Engineer: The target is an archaeal transposase IS200-like domain-containing protein.

Target sequence: MIQELMLINQAGIALFYHNFLSDEIMDDHQSLASYFDVICRFTKENFKESLKSLLLDNFVFFFYTHESHFHLVLKCDYKNFDKKTLELFSEIVIEAFLIKYFEILKDFNGEISLFKTFTDDIEEIINSNIDNFRKVLILEN

Starting minibinder: NPQIDELKDYIQALQDAKARINFDEEETIRYNLLMLMGKKVLAQQQKVVRENGSDEEREEASRAFLLLTELIQEFLAKVN

The predicted pose of the binder on its target:
């Protein structure tokens, strides 16, 4: 089950954050984005490997890197996650983000508030594929 | 606006492929995304024309069209 979503650019800045469990915004999400960027880069540089997941006792961070431009990080419930479905969801989210914001991203000036409207697009993506994403979303019975 | 007509043709090509080919789960999910984005970009393009949008609005709509049609072409090539 996906709990949180974070989209991180090449500079380690969280461009977009979403919490599926509550409307609250994590206070330290930019610090967390910086940490994720560093660990992804360290893993690639030192082990020549792409970081795919960070497994903790109660949840897992799932990492998806789209064509070396963005990292999407999903905080997931450790139980009953489907890696293929998470990868597909992550790819689709990044593609939708790029289609919507390409011009802003080309000359990005640091104004993150421009991306706040992407929450509506996340809901539309989920609703258009709800049967296929049911097992990885909060809607699990 | 020629991009509006082209986008309508790509959306029709998606629908034609959906009717002809039995998509697996991954292909169905991607089809649903491309159809969703197609409707949104088409509405964006039509709004820019209807409201005589600024140069910036026209460029945004044109870039969204170019990115989307590339994804549609890749999808259609893969499923055929």
């Amino acid at each position: 089950m996906i709990q949180e979503l974070m989209l991180i650019n090449q500079a380690g800045i969280a461009l977009f954050y979403h919490n599926f469990l509550s409307d609250e915004i994590m206070d330290d999400h930019q610090s967390l984005a910086s940490y994720f960027d560093v660990i992804c880069r360290f893993t690639k540089e030192n082990f020549k490997e792409s970081l795919k997941s960070l497994l903790l006792d109660n949840f897992v961070f799932f990492f998806y890197t789209h064509e070396s431009h963005f990292h999407l990080v999903l905080k997931c419930d450790y139980k009953n996650f489907d890696k293929k479905t998470l990868e597909l969801f992550s790819e689709i989210v990044i593609e939708a983000f790029l289609i919507k914001y390409f011009e802003i991203l080309k000359d990005f000036n640091g104004e993150i508030s421009l991306f706040k409207t992407f929450t509506d697009d996340i809901e539309e993506i989920i609703n258009s594929n709800i049967d296929n994403f049911r097992k990885v979303l909060i809607l699990e019975n | 606006n020629p991009q509006i007509d082209e986008l309508k043709d790509y959306i029709q090509a998606l629908q034609d492929a959906k009717a002809r080919i039995n998509f697996d789960e991954e292909e169905t999910i991607r089809y649903n995304l491309l159809m969703l984005m197609g409707k949104k970009v088409l509405a964006q393009q039509q709004k820019v024309v209807r409201e005589n949008g600024s140069d910036e609005e026209r460029e945004e709509a044109s870039r969204a069209f170019l990115l989307l049609t590339e994804l549609i072409q890749e999808f259609l090539a893969k499923v055929n």

Analyst: All structures and binding changes here are computed predictions, not measurements.

Engineer: Round one is R63M, on binder helix 3. Arg63 lies against target Phe102 and Glu103, forming a salt bridge with the latter, but is also near the target's positive Lys106.

Analyst: Predicted binding is greatly improved, and this becomes the baseline. Met63 keeps both packing partners, and binder Ala64 now meets target Ile99. Relief of charge repulsion may outweigh the lost salt bridge, at least in this setting.

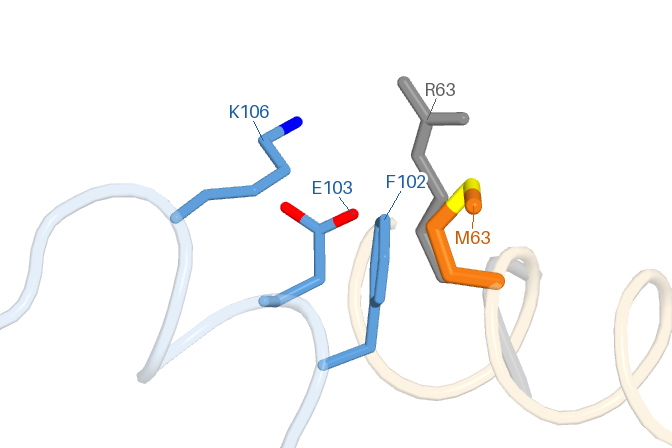
R63M beside target Phe102, Glu103 and Lys106, with the old side chain gray, the new one orange and target residues blue. In every panel, a dashed line is a polar contact in that particular model; only those that persist from model to model count as bonds in the text.

Engineer: What about E56Q/L71K on the same helix? Gln replaces a Glu56 with no lasting contact, while Leu71 rests on target Glu95.

Analyst: The pair comes out far ahead in the prediction and is carried forward. Gln56 grazes target Glu103, Lys71 stays on Glu95, and binder Glu60 gains target Ile104. A more positive helix probably suits this acidic surface, though neither swap can take the credit alone.

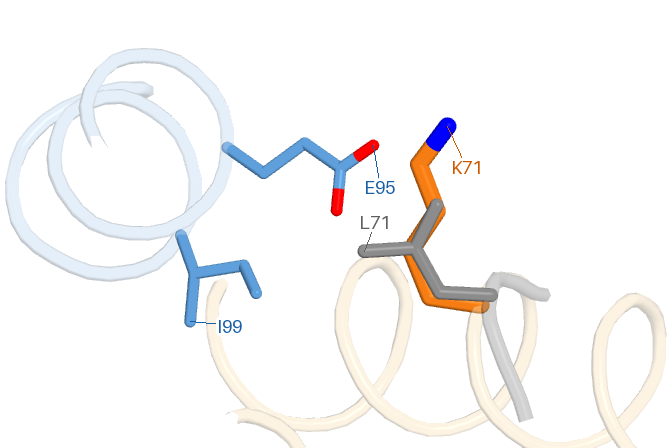
L71K with target Glu95 and Ile99.

Engineer: On helix 2, Glu26 touches target Leu88, and Arg30 forms salt bridges with target Glu91 and Glu95. How does E26Y/R30K fare?

Analyst: It underperforms badly in silico. Tyr26 keeps Leu88 and hydrogen-bonds to Glu91, but Lys30 pairs only with Glu95, and binder Ile29 loses Leu88. Lysine may be unable to span the acids as arginine does, although the tyrosine could also contribute.

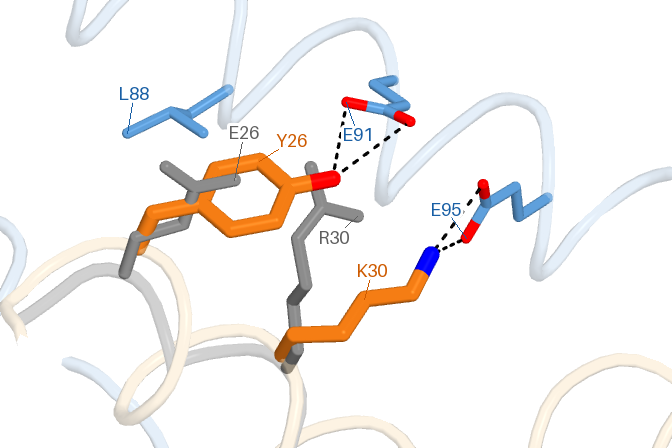
E26Y/R30K with target Leu88, Glu91 and Glu95.

Engineer: And T28I? Thr28, on helix 2, only brushes target Asn129 and Asn132.

Analyst: Predicted binding is essentially unchanged, so the baseline stays. Ile28 skims the same asparagines, probably too peripheral for added hydrophobicity to matter.

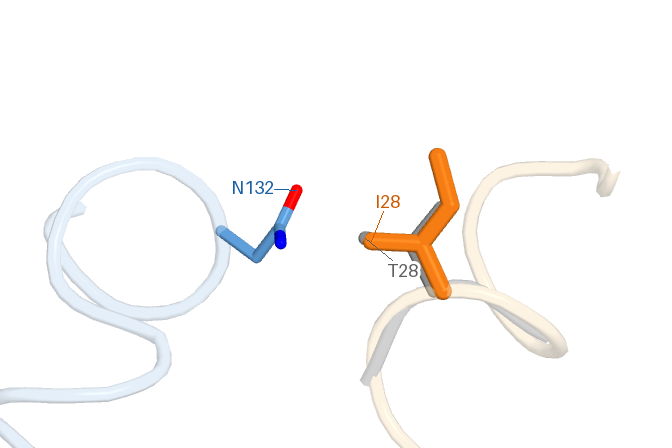
T28I near target Asn132.

Engineer: L33E/M63V involves both helices. Leu33 sits against target Ile92 and Ile125, and Met63 against target Phe102 and Glu103.

Analyst: This falls far behind in the prediction, with no reliable bound arrangement to read contacts from. Burying a carboxylate between isoleucines is plausibly costly, but its effect cannot be separated from the valine's.

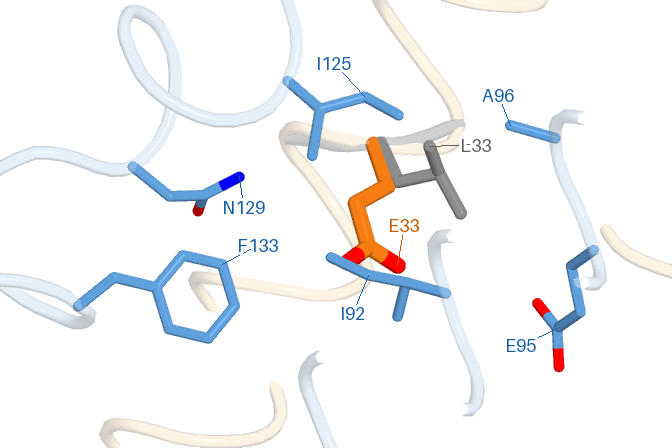
L33E laid onto the earlier design's pose, among target residues including Ile92, Ala96 and Ile125.

Engineer: What does E25Y/M63Q do? Glu25 on helix 2 has a salt bridge to target Lys135, and Met63 covers target Phe102 and Glu103.

Analyst: Predicted binding is reduced. Tyr25 hydrogen-bonds to target Thr85 and the backbone of target Asn132, also leaning on that residue, and binder Arg30 gains target Leu88. However, the salt bridge is gone and Gln63 retains only Glu103. Either loss might outweigh the additions.

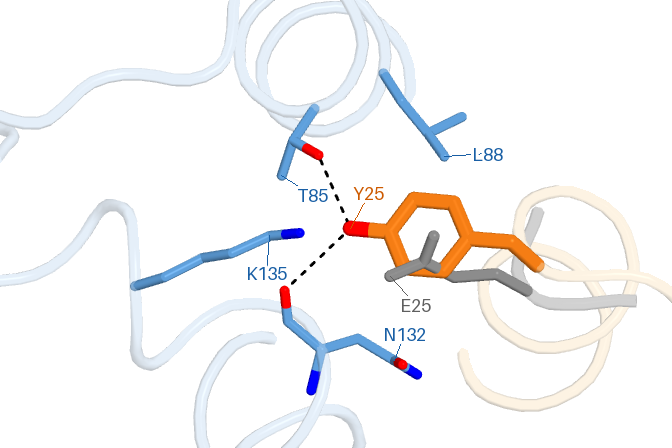
E25Y with target Thr85, Leu88, Asn132 and Lys135.

Engineer: Take E26N/A64W. Glu26 contacts target Leu88, and Ala64 on helix 3 faces target Ile99.

Analyst: In silico it underperforms by a wide margin, and its placement on the target is uncertain. Tryptophan may not fit where alanine lets the helices approach closely, though this round does not isolate it.

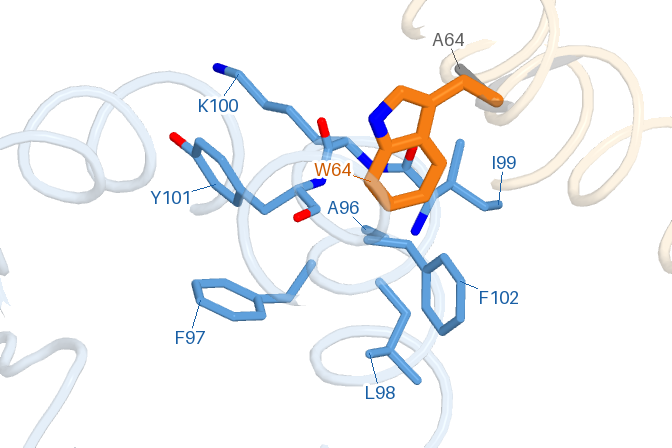
A64W laid onto the earlier design's pose, beside target Ala96 through Phe102.

Engineer: Leu67 on helix 3 lies against target Ile99 and Phe102. What happens with L67P?

Analyst: It comes out behind in the prediction. Pro67 keeps both partners, but binder Glu59 and Glu60 lose touch with target Glu103, and binder Glu26 nears the like-charged target Glu91. Proline cannot donate a backbone hydrogen bond, so it may distort the helix and shift the interface.

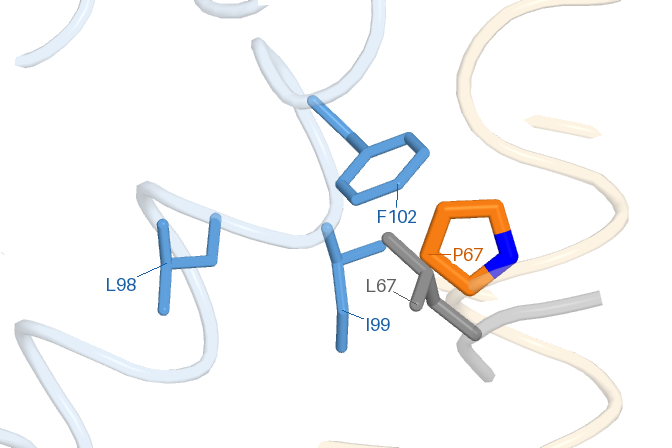
L67P with target Leu98, Ile99 and Phe102.

Engineer: Its neighbor Leu68 also touches target Ile99. How about L68K?

Analyst: Predicted binding is sharply reduced, and no dependable complex emerges. The likely cost is placing a charge where leucine covers a nonpolar side chain.

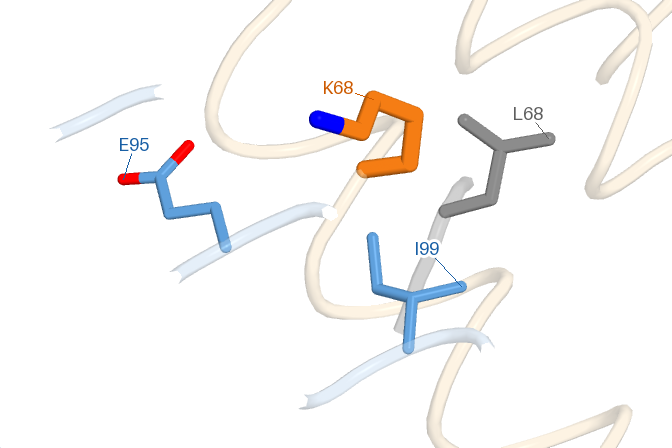
L68K with target Glu95 and Ile99.

Engineer: M63F puts a ring where Met63 meets target Phe102 and Glu103. What is the result?

Analyst: It underperforms the baseline in silico. Phe63 has the same partners, so the contacts do not explain the drop. A bulky, rigid ring may fit less comfortably than methionine.

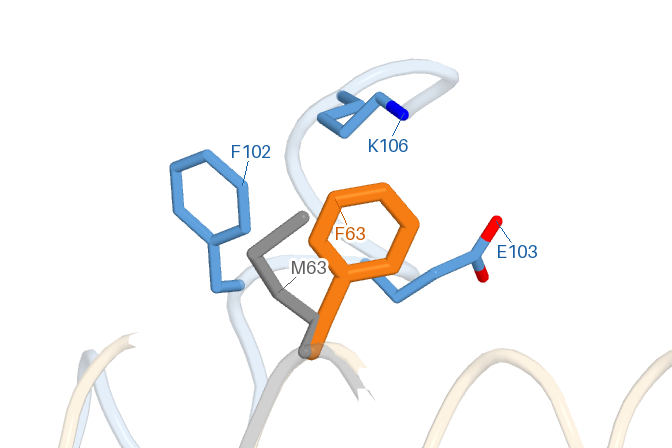
M63F with target Phe102, Glu103 and Lys106.

Engineer: And E26N/M63G, changing Glu26 at target Leu88 and Met63 at target Phe102 and Glu103?

Analyst: The prediction is about level, and the baseline holds. Asn26 keeps Leu88, while Gly63 hardly reaches its partners and binder Glu60 loses Glu103. Binder Glu25 gains a hydrogen bond to target Asn132, and binder Leu67 meets target Leu98, which may compensate. Since Asn26 is tolerated here, tryptophan looks the likelier problem in E26N/A64W.

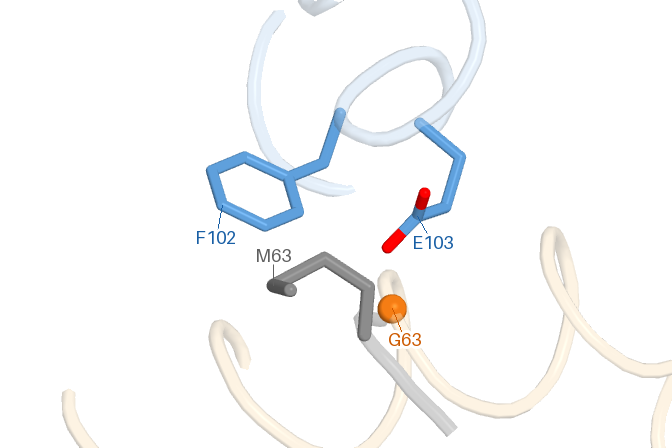
M63G with target Phe102 and Glu103.

Engineer: R30L replaces the helix 2 arginine that pairs with target Glu91 and Glu95. How does it compare?

Analyst: It lands far behind in the prediction. Leu30 makes no persistent contact. Together with the lysine variant, this suggests that these acids favor arginine's reach and broad charged tip.

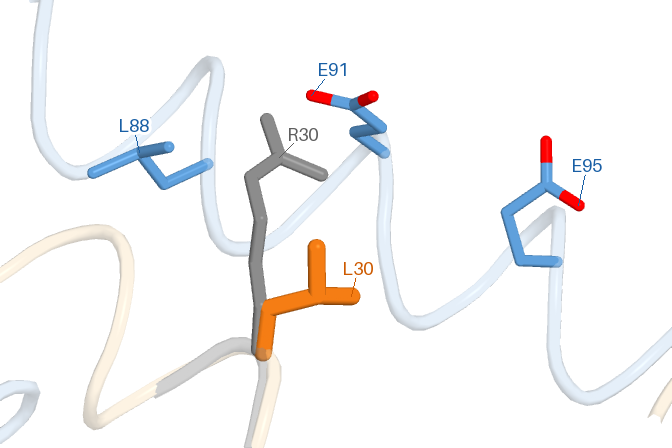
R30L with target Leu88, Glu91 and Glu95.

Engineer: What of K40E/L68K? Lys40 on helix 2 forms salt bridges with target Asp121 and Glu124, and Leu68 rests on target Ile99.

Analyst: Predicted binding is greatly reduced, with no trustworthy pose. Glu40 would be expected to repel those acids, but L68K alone already causes a large drop, so the cost of the charge reversal is unknown.

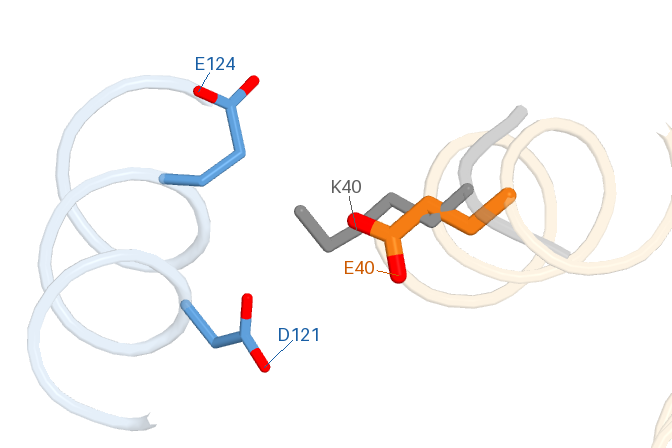
K40E with target Asp121 and Glu124.

Engineer: Consider N32D/L67K. Asn32 on helix 2 hydrogen-bonds to target Asn129 and the backbone of target Ser128, while Leu67 contacts target Ile99 and Phe102.

Analyst: The pair underperforms in silico. Asp32 makes only glancing contact, probably because aspartate lacks asparagine's donor group. Lys67 keeps both partners but brings charge to a nonpolar patch, and binder Ala64 loses Ile99. Either swap could be responsible.

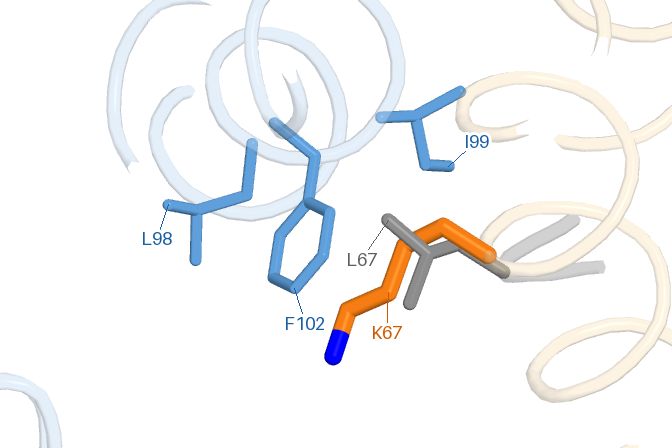
L67K with target Leu98, Ile99 and Phe102.

Engineer: How does M63R/L67I do? Met63 touches target Phe102 and Glu103, and Leu67 touches target Ile99 and Phe102.

Analyst: Predicted binding is about the same, so neither swap is kept. Ile67 holds leucine's contacts, and Arg63 regains both its Glu103 salt bridge and its closeness to target Lys106. The contacts do not explain the contrast with round one. Arginine's cost may depend on its surroundings, which now include binder Gln56, Ile67 and Lys71.

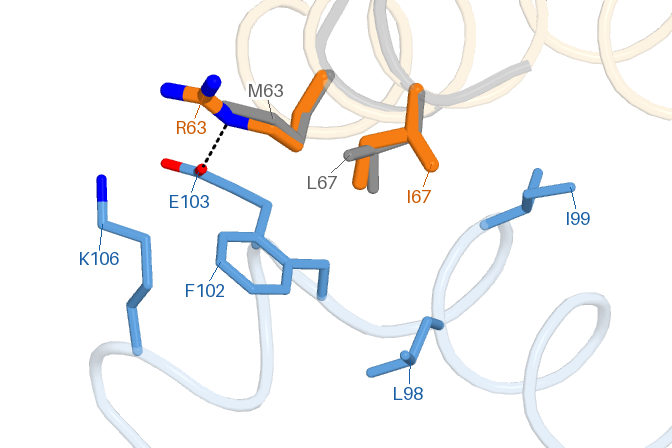
M63R/L67I with target Leu98, Ile99, Phe102, Glu103 and Lys106.

Engineer: And T28V, where Thr28 grazes target Asn129 and Asn132?

Analyst: It roughly ties the baseline in silico and is not adopted. Val28 touches them just as lightly, again suggesting a position at the rim.

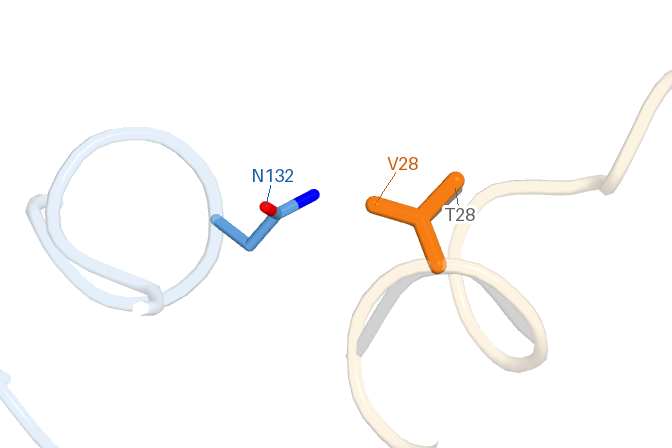
T28V near target Asn132.

Engineer: L33F/M37L changes two nonpolar residues on helix 2. Leu33 meets target Ile92 and Ile125, and Met37 meets target Ala96 and Ile99.

Analyst: Predicted binding is effectively unchanged, leaving the baseline in place. Phe33 adds target Glu95 and Ala96 to leucine's partners, and binder Ile29 gains a backbone hydrogen bond to target Asn129. Binder Arg30 and Lys40 also settle against target Leu88 and Glu124, respectively. Leu37, however, scarcely reaches methionine's partners, so gains and losses may cancel.

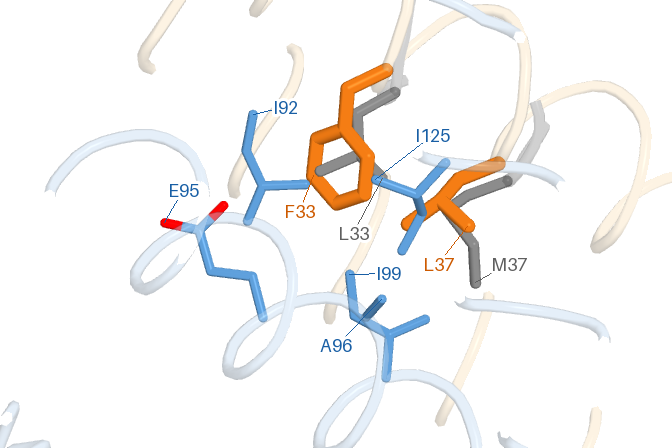
L33F/M37L with target Ile92, Glu95, Ala96, Ile99 and Ile125.

Engineer: What about L33F/E59S? Leu33 again starts against target Ile92 and Ile125, and Glu59 on helix 3 touches the like-charged target Glu103.

Analyst: This outperforms in silico and becomes the baseline. Phe33 makes the same broader contacts, and binder Ile29's backbone hydrogen bond reappears. Ser59 stays against Glu103 without the negative charge. Fuller packing with binder Met37 retained, less repulsion, or both could explain the gain.

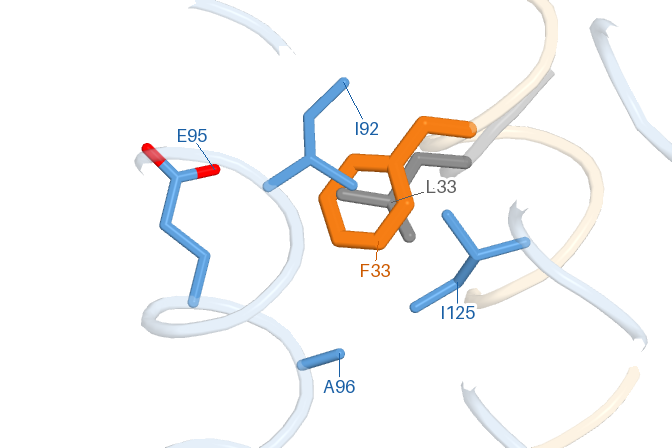
L33F with target Ile92, Glu95, Ala96 and Ile125.

Engineer: Which design ranks highest overall?

Analyst: The one carrying L33F/E56Q/E59S/R63M/L71K, which comes out far ahead of the start in the prediction and has a confidently modelled interface.

Final sequence: NPQIDELKDYIQALQDAKARINFDEEETIRYNFLMLMGKKVLAQQQKVVRENGSDQERSEASMAFLLLTEKIQEFLAKVN

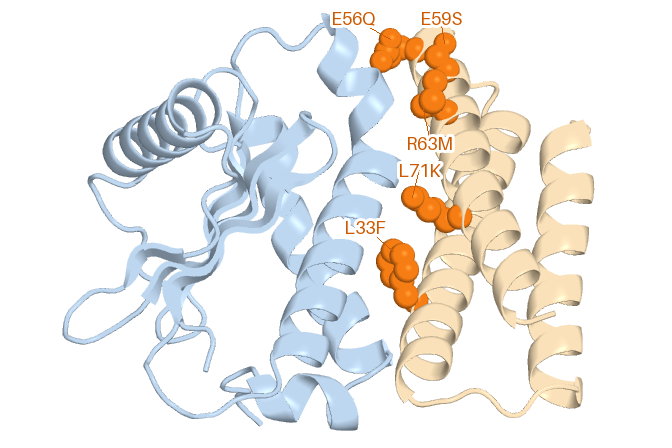
The final complex, with the target pale blue, the binder pale orange and side chains that differ from the start as orange spheres.

Engineer: So what does this target want from a binder?

Analyst: The predictions favor a nonpolar center. On binder helix 2, Ile29, Phe33, Leu36 and Met37 cover target Leu88, Ile92, Ala96 and Ile125. On helix 3, a small Ala64 joins Leu67 and Leu68 around target Ile99. Methionine suits binder position 63, although glycine and arginine are tolerated in certain combinations.

Around that center, they favor binder Arg30 near target Glu91, binder Asn32 bonding to target Ser128 and Asn129, and less negative charge on helix 3. The best design also keeps binder Lys40 at target Asp121 and Glu124, and binder Glu25 at target Lys135.

They argue against leucine at binder position 30, phenylalanine at 63, proline at 67 and lysine at 68. Paired swaps suggest, less firmly, avoiding acids at 32 and 33 and bulk at 64.